The starting design was a 122-residue nanobody modelled against a largely helical face of a TetR-family transcriptional regulator from Mycobacterium.

Target sequence: MFASRAALLGRVWLRAGYRFLKTQTALVDQALSASVRRAGVEAVVAAADAPVVFAEQYPDSSRLLLTVRREELLKSFLPNEIEIELRELDALLISLLTRLAVVIWDRKDTGAIDTITTCLMDLPTAVLLHRDRLGNKTARKHLHAAVRAVLEVGPPP

Starting nanobody: QVQLQESGGGLVQPGGSLRLSCAASGFTFEFFIMSWVRQAPGEGREWVSAIGGFTGTTYYADSVKGRFTIARDNVKNTLYLLMDSLKSDDTAVYYCARSYYPRGTIRYIDIWGQGTQVTVSS

The predicted pose of the binder on its target:
Amino acid sequence: MFASRAALLGRVWLRAGYRFLKTQTALVDQALSASVRRAGVEAVVAAADAPVVFAEQYPDSSRLLLTVRREELLKSFLPNEIEIELRELDALLISLLTRLAVVIWDRKDTGAIDTITTCLMDLPTAVLLHRDRLGNKTARKHLHAAVRAVLEVGPPP
Amino acid sequence: QVQLQESGGGLVQPGGSLRLSCAASGFTFEFFIMSWVRQAPGEGREWVSAIGGFTGTTYYADSVKGRFTIARDNVKNTLYLLMDSLKSDDTAVYYCARSYYPRGTIRYIDIWGQGTQVTVSS
Repeated sequence: MFASRAALLGRVWLRAGYRFLKTQTALVDQALSASVRRAGVEAVVAAADAPVVFAEQYPDSSRLLLTVRREELLKSFLPNEIEIELRELDALLISLLTRLAVVIWDRKDTGAIDTITTCLMDLPTAVLLHRDRLGNKTARKHLHAAVRAVLEVGPPP
Repeated sequence: QVQLQESGGGLVQPGGSLRLSCAASGFTFEFFIMSWVRQAPGEGREWVSAIGGFTGTTYYADSVKGRFTIARDNVKNTLYLLMDSLKSDDTAVYYCARSYYPRGTIRYIDIWGQGTQVTVSS
């Protein structure tokens, strides 16, 4: 089977997605390696900041992830192998979210994971990505403050 | 399925050395913190060492610091523990483990290997 345009785009998107998760996971690992009080909070803030770090390191990959949405890619006819790799990427993201919830609150339930998801997905998307503010220093500071505030409120009981 | 399989245990004299290996499969190894835990006869499980996935930052229990070296090969999906200057107190079953957190505890371990026996005897 020759590769279709959708399959080639899917492959390139997956490469960018893995690079992003590697960047994000490394930032979490680095924050957790520090022997500081509230290392878990700092790990979540660092993970939320990953889009900025990633855009600096891999500008083309960053642009690709901003312009090609995962749900739009899934509307294409993709080979099974690409779909499997997309699910593996999702599983890695879920594992990172779970890890952070466990480190901060010793919880793995949906409520705790949803709260970390707000910090890593919802807030960076709204504050930085939808308005292309990855280079905006003030927006970055707002993101960090918002993440810390959400973590201060914490997950539902 | 997610699997961790240890090897390299055995009988060794005090002062000797041994290298443990752990083959990992069924998950994207480089993304995860990996740990070694041991259980001496009649004792609870004791955290020994951990290593970060991408950072490679290493962590050791005080009882093994300076004698043991943890390492990983993310190409081969393999975790190692190089044990030098072995003492009778190091006699235990050694477990490879996948961890959520790198420091000092077994509470954050989500996947365990089968274990490999290390016996240090004169």

All three binding loops took part (residues are numbered sequentially along each chain, not by an antibody scheme). In CDR1, Phe31 lay against the target's Leu21, Lys22, Thr25 and Leu92, while Glu30 formed a salt bridge with Lys22. CDR2 ran along the target helix from Lys22 to Ser33. CDR3 spread its tyrosines over the target's Leu32, Arg99, Val102 and Val103, and its Arg107 paired with the target's Asp106.

The structures, and the effect of each edit, were predicted by computer rather than measured.

## Candidate 1: T28F

The CDR1 edit T28F weakened predicted binding, so the starting design stayed ahead. Thr28 had rested against the target's Leu92. Phenylalanine also reached Tyr18 and Glu88, and the binder's Glu30 gained a hydrogen bond to Tyr18. The extra contact did not pay off, perhaps because a bulky ring suits this spot poorly.

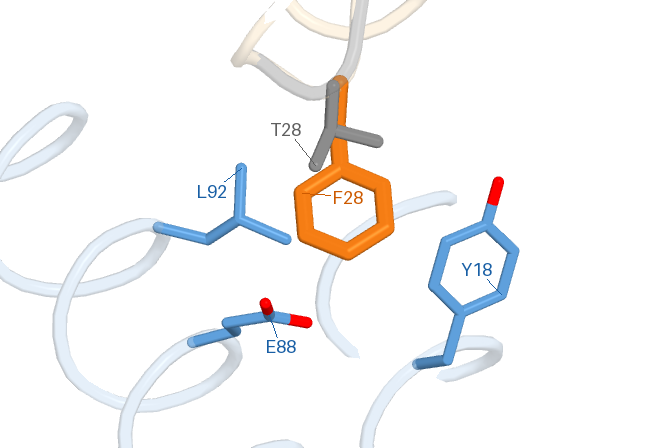
T28F, with the old side chain in gray, the new one in orange, and the target's Tyr18, Glu88 and Leu92 in blue. Dashes in these pictures mark polar contacts in a single prediction; the description keeps to bonds found in a majority of the models.

## Candidate 2: G53A

G53A, in CDR2, was predicted to stabilize the complex and was carried forward. Glycine and alanine both only grazed the target's Asp29, so the contacts do not explain the gain. Alanine restricts the backbone more than glycine does, which may have steadied the loop.

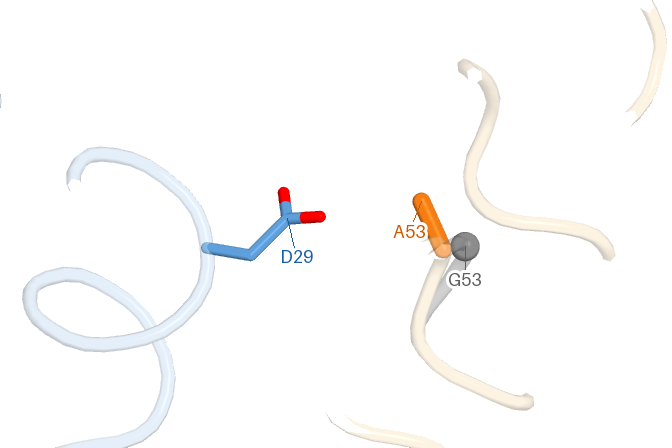
G53A beside the target's Asp29.

## Candidate 3: T105S

Adding T105S in CDR3 gave what was expected to be a stronger binder, and it became the best design so far. Neither residue made lasting contact with the target. Serine keeps threonine's hydroxyl but drops its methyl group, so any benefit was probably indirect, through the shape of the loop.

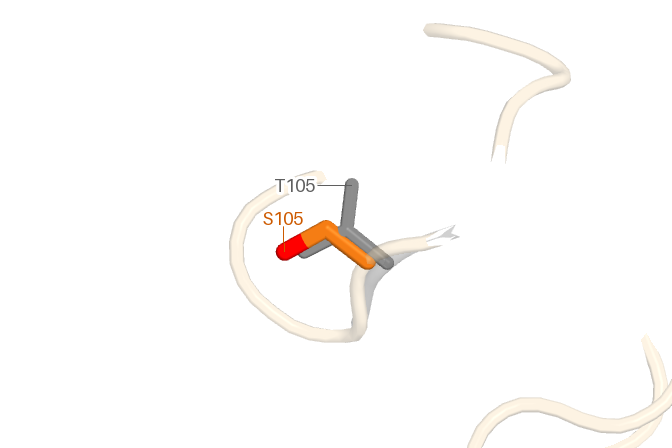
T105S, with no target residue near enough to be drawn.

## Candidate 4: R103K

With R103K in CDR3, predicted binding was essentially unchanged, and arginine stayed. Arg103 had hydrogen-bonded to the backbone of the target's Ser33, whereas lysine only brushed Leu32 through Ser35. Elsewhere, the binder's Tyr100 picked up the target's Lys108. Keeping a long, positively charged side chain may have mattered more than keeping that particular bond.

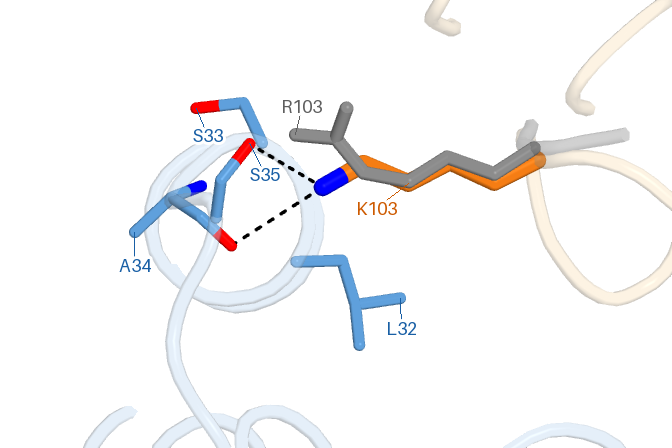
R103K next to the target's Leu32, Ser33, Ala34 and Ser35.

## Candidate 5: T28W

T28W was predicted to diminish binding and was set aside. Tryptophan kept threonine's contact with the target's Leu92 and added Tyr18. As with phenylalanine, a large aromatic group touched more of the target yet fared worse, suggesting that this CDR1 position prefers something smaller or more polar.

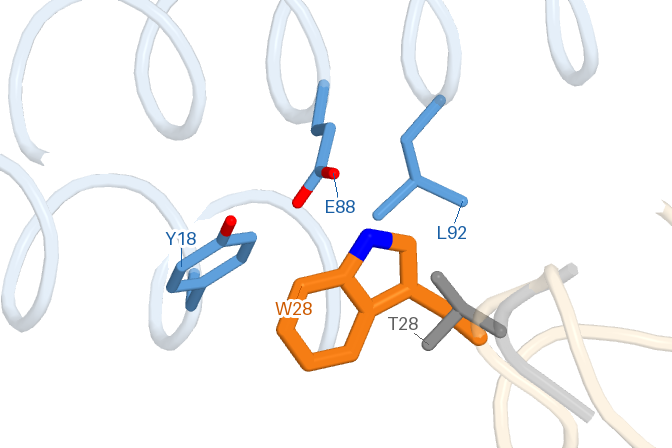
T28W among the target's Tyr18, Glu88 and Leu92.

## Candidate 6: T28N

The T28N candidate was expected to bind about as well as the best design so far, which kept its threonine. Asparagine leaned on the target's Leu92 just as threonine had. Both are polar and modest in size, which may be why one could stand in for the other.

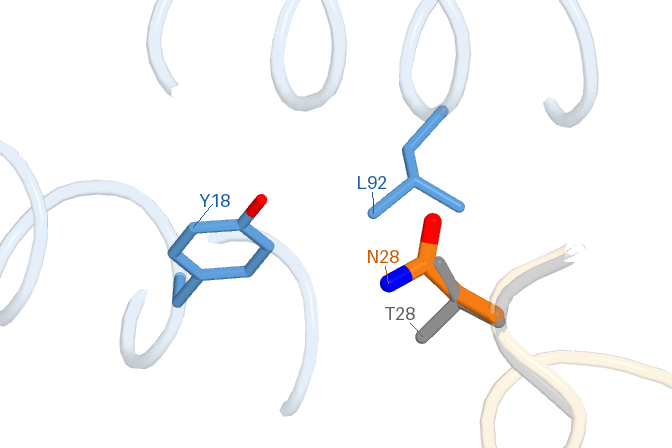
T28N with the target's Tyr18 and Leu92.

## Candidate 7: F54H

Predicted binding was far weaker with F54H in CDR2, and the edit was dropped. Like phenylalanine, histidine sat against the target's Lys22, Thr25 and Ala26 and kept a backbone hydrogen bond to Asp29, so the contacts alone give no reason. One possibility is that the polar ring was a poor match for the methyl groups and lysine hydrocarbon chain that line this patch.

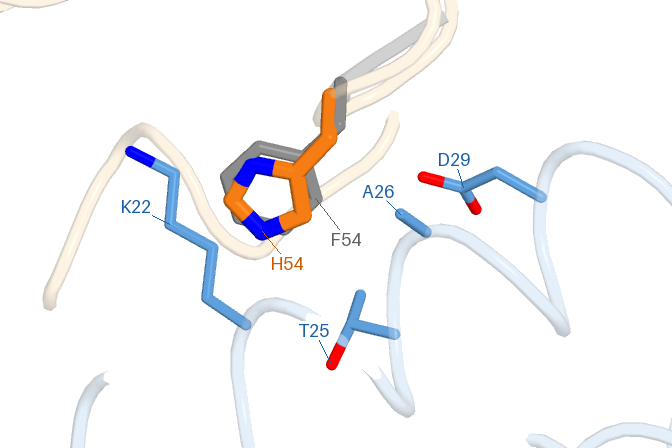
F54H against the target's Lys22, Thr25, Ala26 and Asp29.

## Candidate 8: F31L

F31L, in CDR1, was predicted to destabilize the complex severely and was not kept. Phe31 had bridged the target's Leu21, Lys22 and Thr25 on one side and Leu92 on the other. With leucine, the nanobody could not be placed reliably. Being hydrophobic was apparently not enough, and the site may need the reach and flat face of the ring.

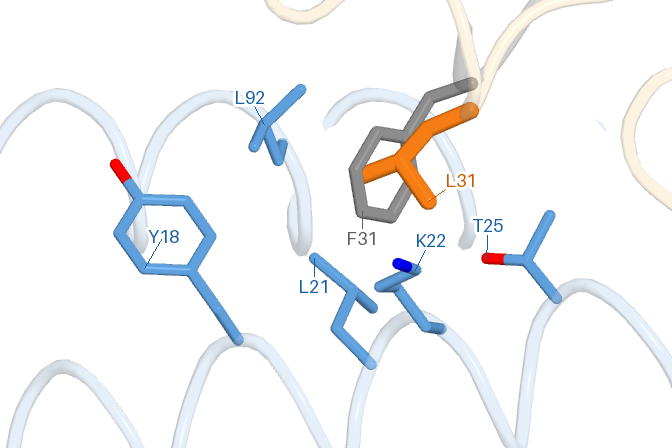
F31L with the target's Tyr18, Leu21, Lys22, Thr25 and Leu92.

## Candidate 9: A53N

The CDR2 edit A53N was expected to make a much weaker binder, so alanine remained. Alanine had lightly touched the target's Asp29. Asparagine also skimmed Thr25 and Arg99 but formed no firm interaction. The larger side chain may have crowded the site without finding a partner for its amide.

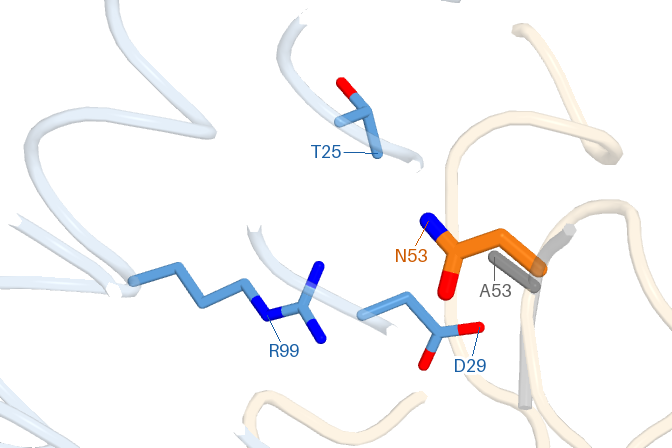
A53N near the target's Thr25, Asp29 and Arg99.

## Candidate 10: R103L

R103L sharply diminished predicted binding and went no further. Leucine settled against the target's Ser35, but arginine's hydrogen bond to the Ser33 backbone was gone. Lysine had lost that bond at no clear cost, so the likelier problem was replacing a positive charge with a greasy group beside polar backbone and serines.

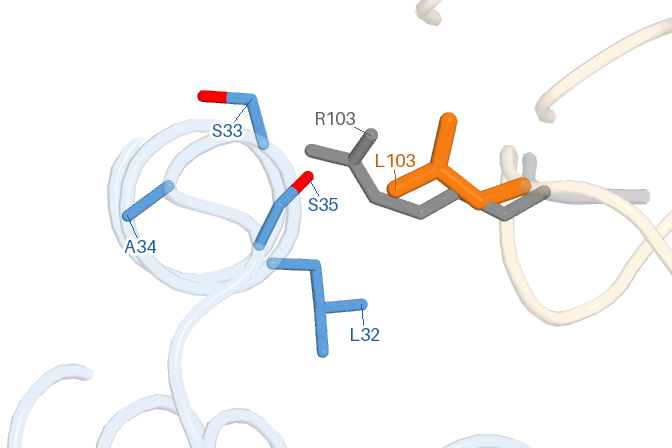
R103L alongside the target's Leu32, Ser33, Ala34 and Ser35.

## Candidate 11: Y108E

With Y108E in CDR3, the complex was predicted to be far less stable, and tyrosine was retained. Tyr108 by now only brushed the target's Val102, as did glutamate, while the binder's Tyr100 again reached the target's Lys108. These contacts do not account for the loss. The tyrosine may support its own loop, or a negative charge may be unwelcome here.

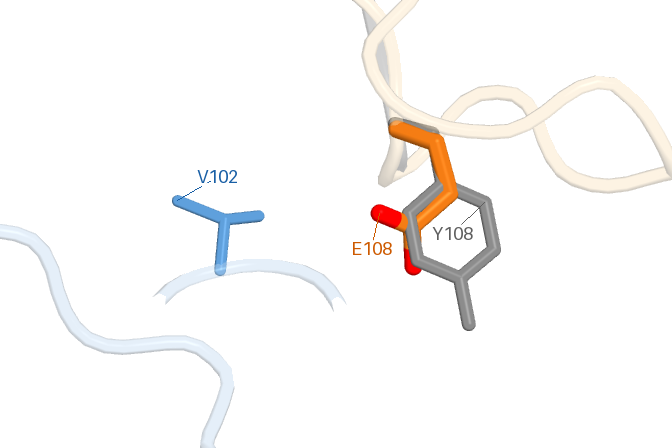
Y108E beside the target's Val102.

## Candidate 12: T57I

T57I, in CDR2, was predicted to boost binding and joined G53A and T105S in the best design so far. Thr57 had touched the target's Ser33 at the start but no longer did so consistently. Isoleucine restored the contact, plausibly through its longer nonpolar branch. The binder's Tyr100 also met the target's Lys108, although that had happened in unimproved candidates too.

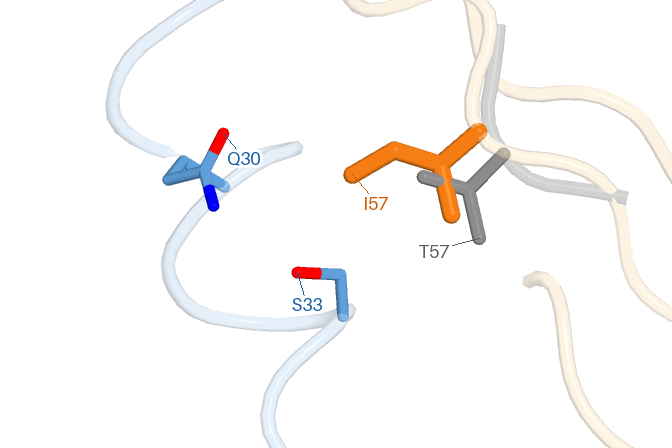
T57I with the target's Gln30 and Ser33.

## Candidate 13: P102W

The CDR3 edit P102W left predicted binding much weaker and was discarded. Pro102 had made only glancing contact with the target's Leu32, and the tryptophan variant had no dependable position on the target. Proline's rigid backbone may shape this loop, or tryptophan may simply have been too large to fit.

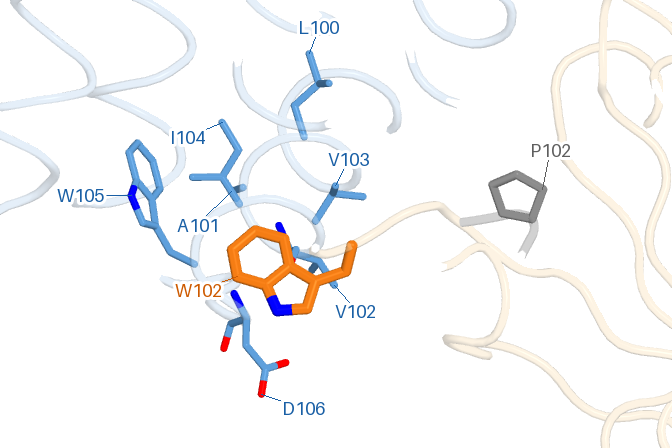
P102W laid onto the earlier design's pose, with the target's Leu100 through Asp106.

## Candidate 14: A53R

A53R was predicted to destabilize the complex greatly, so alanine again stayed. In the best design so far, Ala53 now made a backbone hydrogen bond to the target's Asp29. Arginine might look like a natural partner for that acid, but it gave no trustworthy model of the complex. Together with A53N, this suggests that the loop lies too close to the helix for a larger side chain.

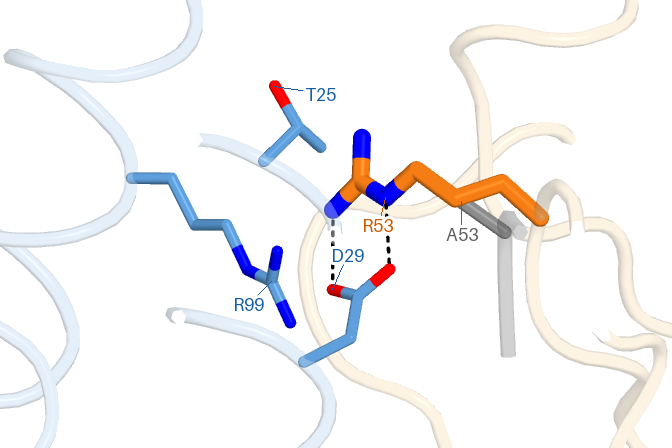
A53R among the target's Thr25, Asp29 and Arg99.

## Candidate 15: F31E

The F31E candidate was expected to be a far weaker binder and was not carried forward. Phe31 had nestled among the target's Tyr18, Leu21, Lys22 and Leu92, whereas with glutamate the nanobody's placement was uncertain. Losing the ring had already been costly with leucine, and a charge probably suited this mostly nonpolar patch poorly as well.

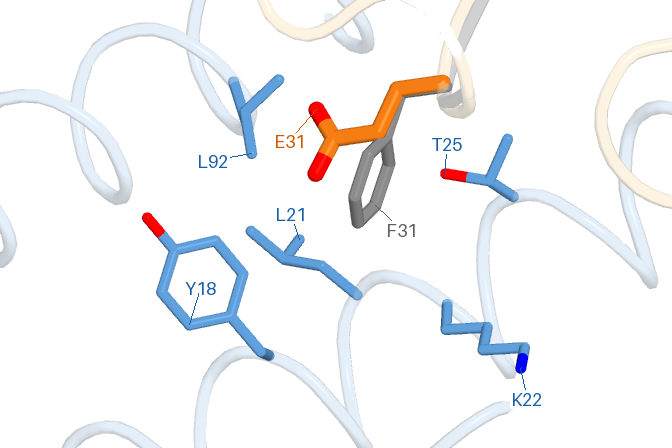
F31E laid onto the earlier design's pose, with the target's Tyr18, Leu21, Lys22, Thr25 and Leu92.

## Candidate 16: T28A

Predicted binding was weaker with T28A, and threonine kept its place. Alanine still touched the target's Leu92, so no lost contact explains the result. With both aromatic edits also worse and asparagine about level, this position seems to favor a polar side chain of modest size.

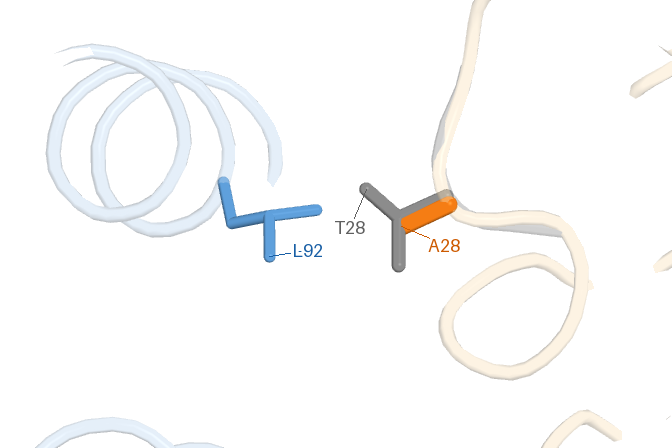
T28A next to the target's Leu92.

## Candidate 17: F54V

F54V, in CDR2, strengthened predicted binding and was kept. At this stage Phe54 rested on the target's Lys22 and Thr25. Valine held those contacts and regained both Ala26 and the backbone hydrogen bond to Asp29. The binder's Thr55 added backbone and side-chain hydrogen bonds to Asp29, while its Arg103 lost contact with the target's Ser35. Compact and, unlike histidine, nonpolar, valine may have let the loop settle closer to the helix.

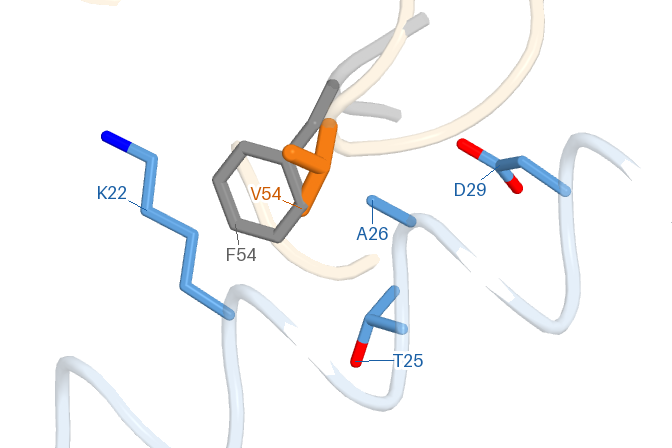
F54V against the target's Lys22, Thr25, Ala26 and Asp29.

## The final design

The best design overall was candidate 17, carrying G53A, F54V, T57I and T105S. Its predicted binding was far stronger than that of the starting design, and its interface was modelled with confidence.

Final nanobody: QVQLQESGGGLVQPGGSLRLSCAASGFTFEFFIMSWVRQAPGEGREWVSAIGAVTGITYYADSVKGRFTIARDNVKNTLYLLMDSLKSDDTAVYYCARSYYPRGSIRYIDIWGQGTQVTVSS

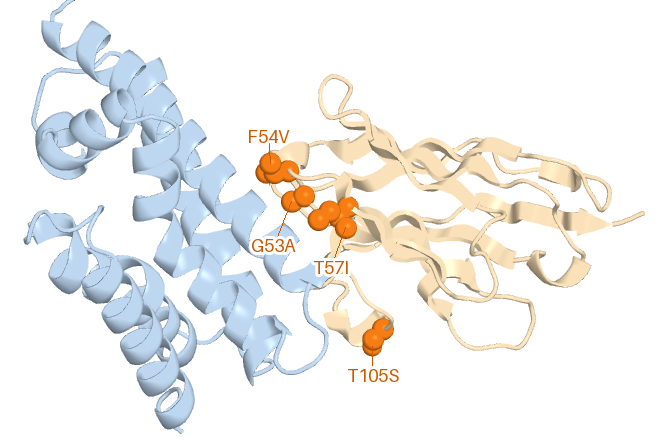
The whole final complex, with the target in pale blue, the binder in pale orange, and the side chains changed by G53A, F54V, T57I and T105S as orange spheres.

## What this target wants from a binder

In CDR1, the predictions favored phenylalanine at 31, set among the target's Tyr18, Leu21, Lys22 and Leu92, and a modest polar residue at 28. Glu30 paired with the target's Lys22 and Phe32 lay on its Leu92 and Ser95, though neither binder position was varied.

In CDR2, they favored a close fit around the target's Asp29, which hydrogen-bonded to binder residues 53 to 55. That meant alanine at 53, a compact nonpolar valine at 54, and isoleucine at 57 to reach the target's Ser33.

In CDR3, they favored proline at 102, a positive charge at 103, serine at 105 and tyrosine at 108, the last two despite little or no direct contact. The unvaried Tyr100 and Tyr101 covered the target's Leu32, Ala39, Arg99, Val102 and Val103, and the binder's Arg107 supplied a salt bridge to Asp106.

The predictions argued against large rings or alanine at 28, losing the ring at 31, going beyond alanine in size at 53, histidine at 54, tryptophan at 102, leucine at 103 and glutamate at 108. Touching more of the target was not enough in itself, and the edits that improved predicted binding all introduced small or medium-sized uncharged side chains.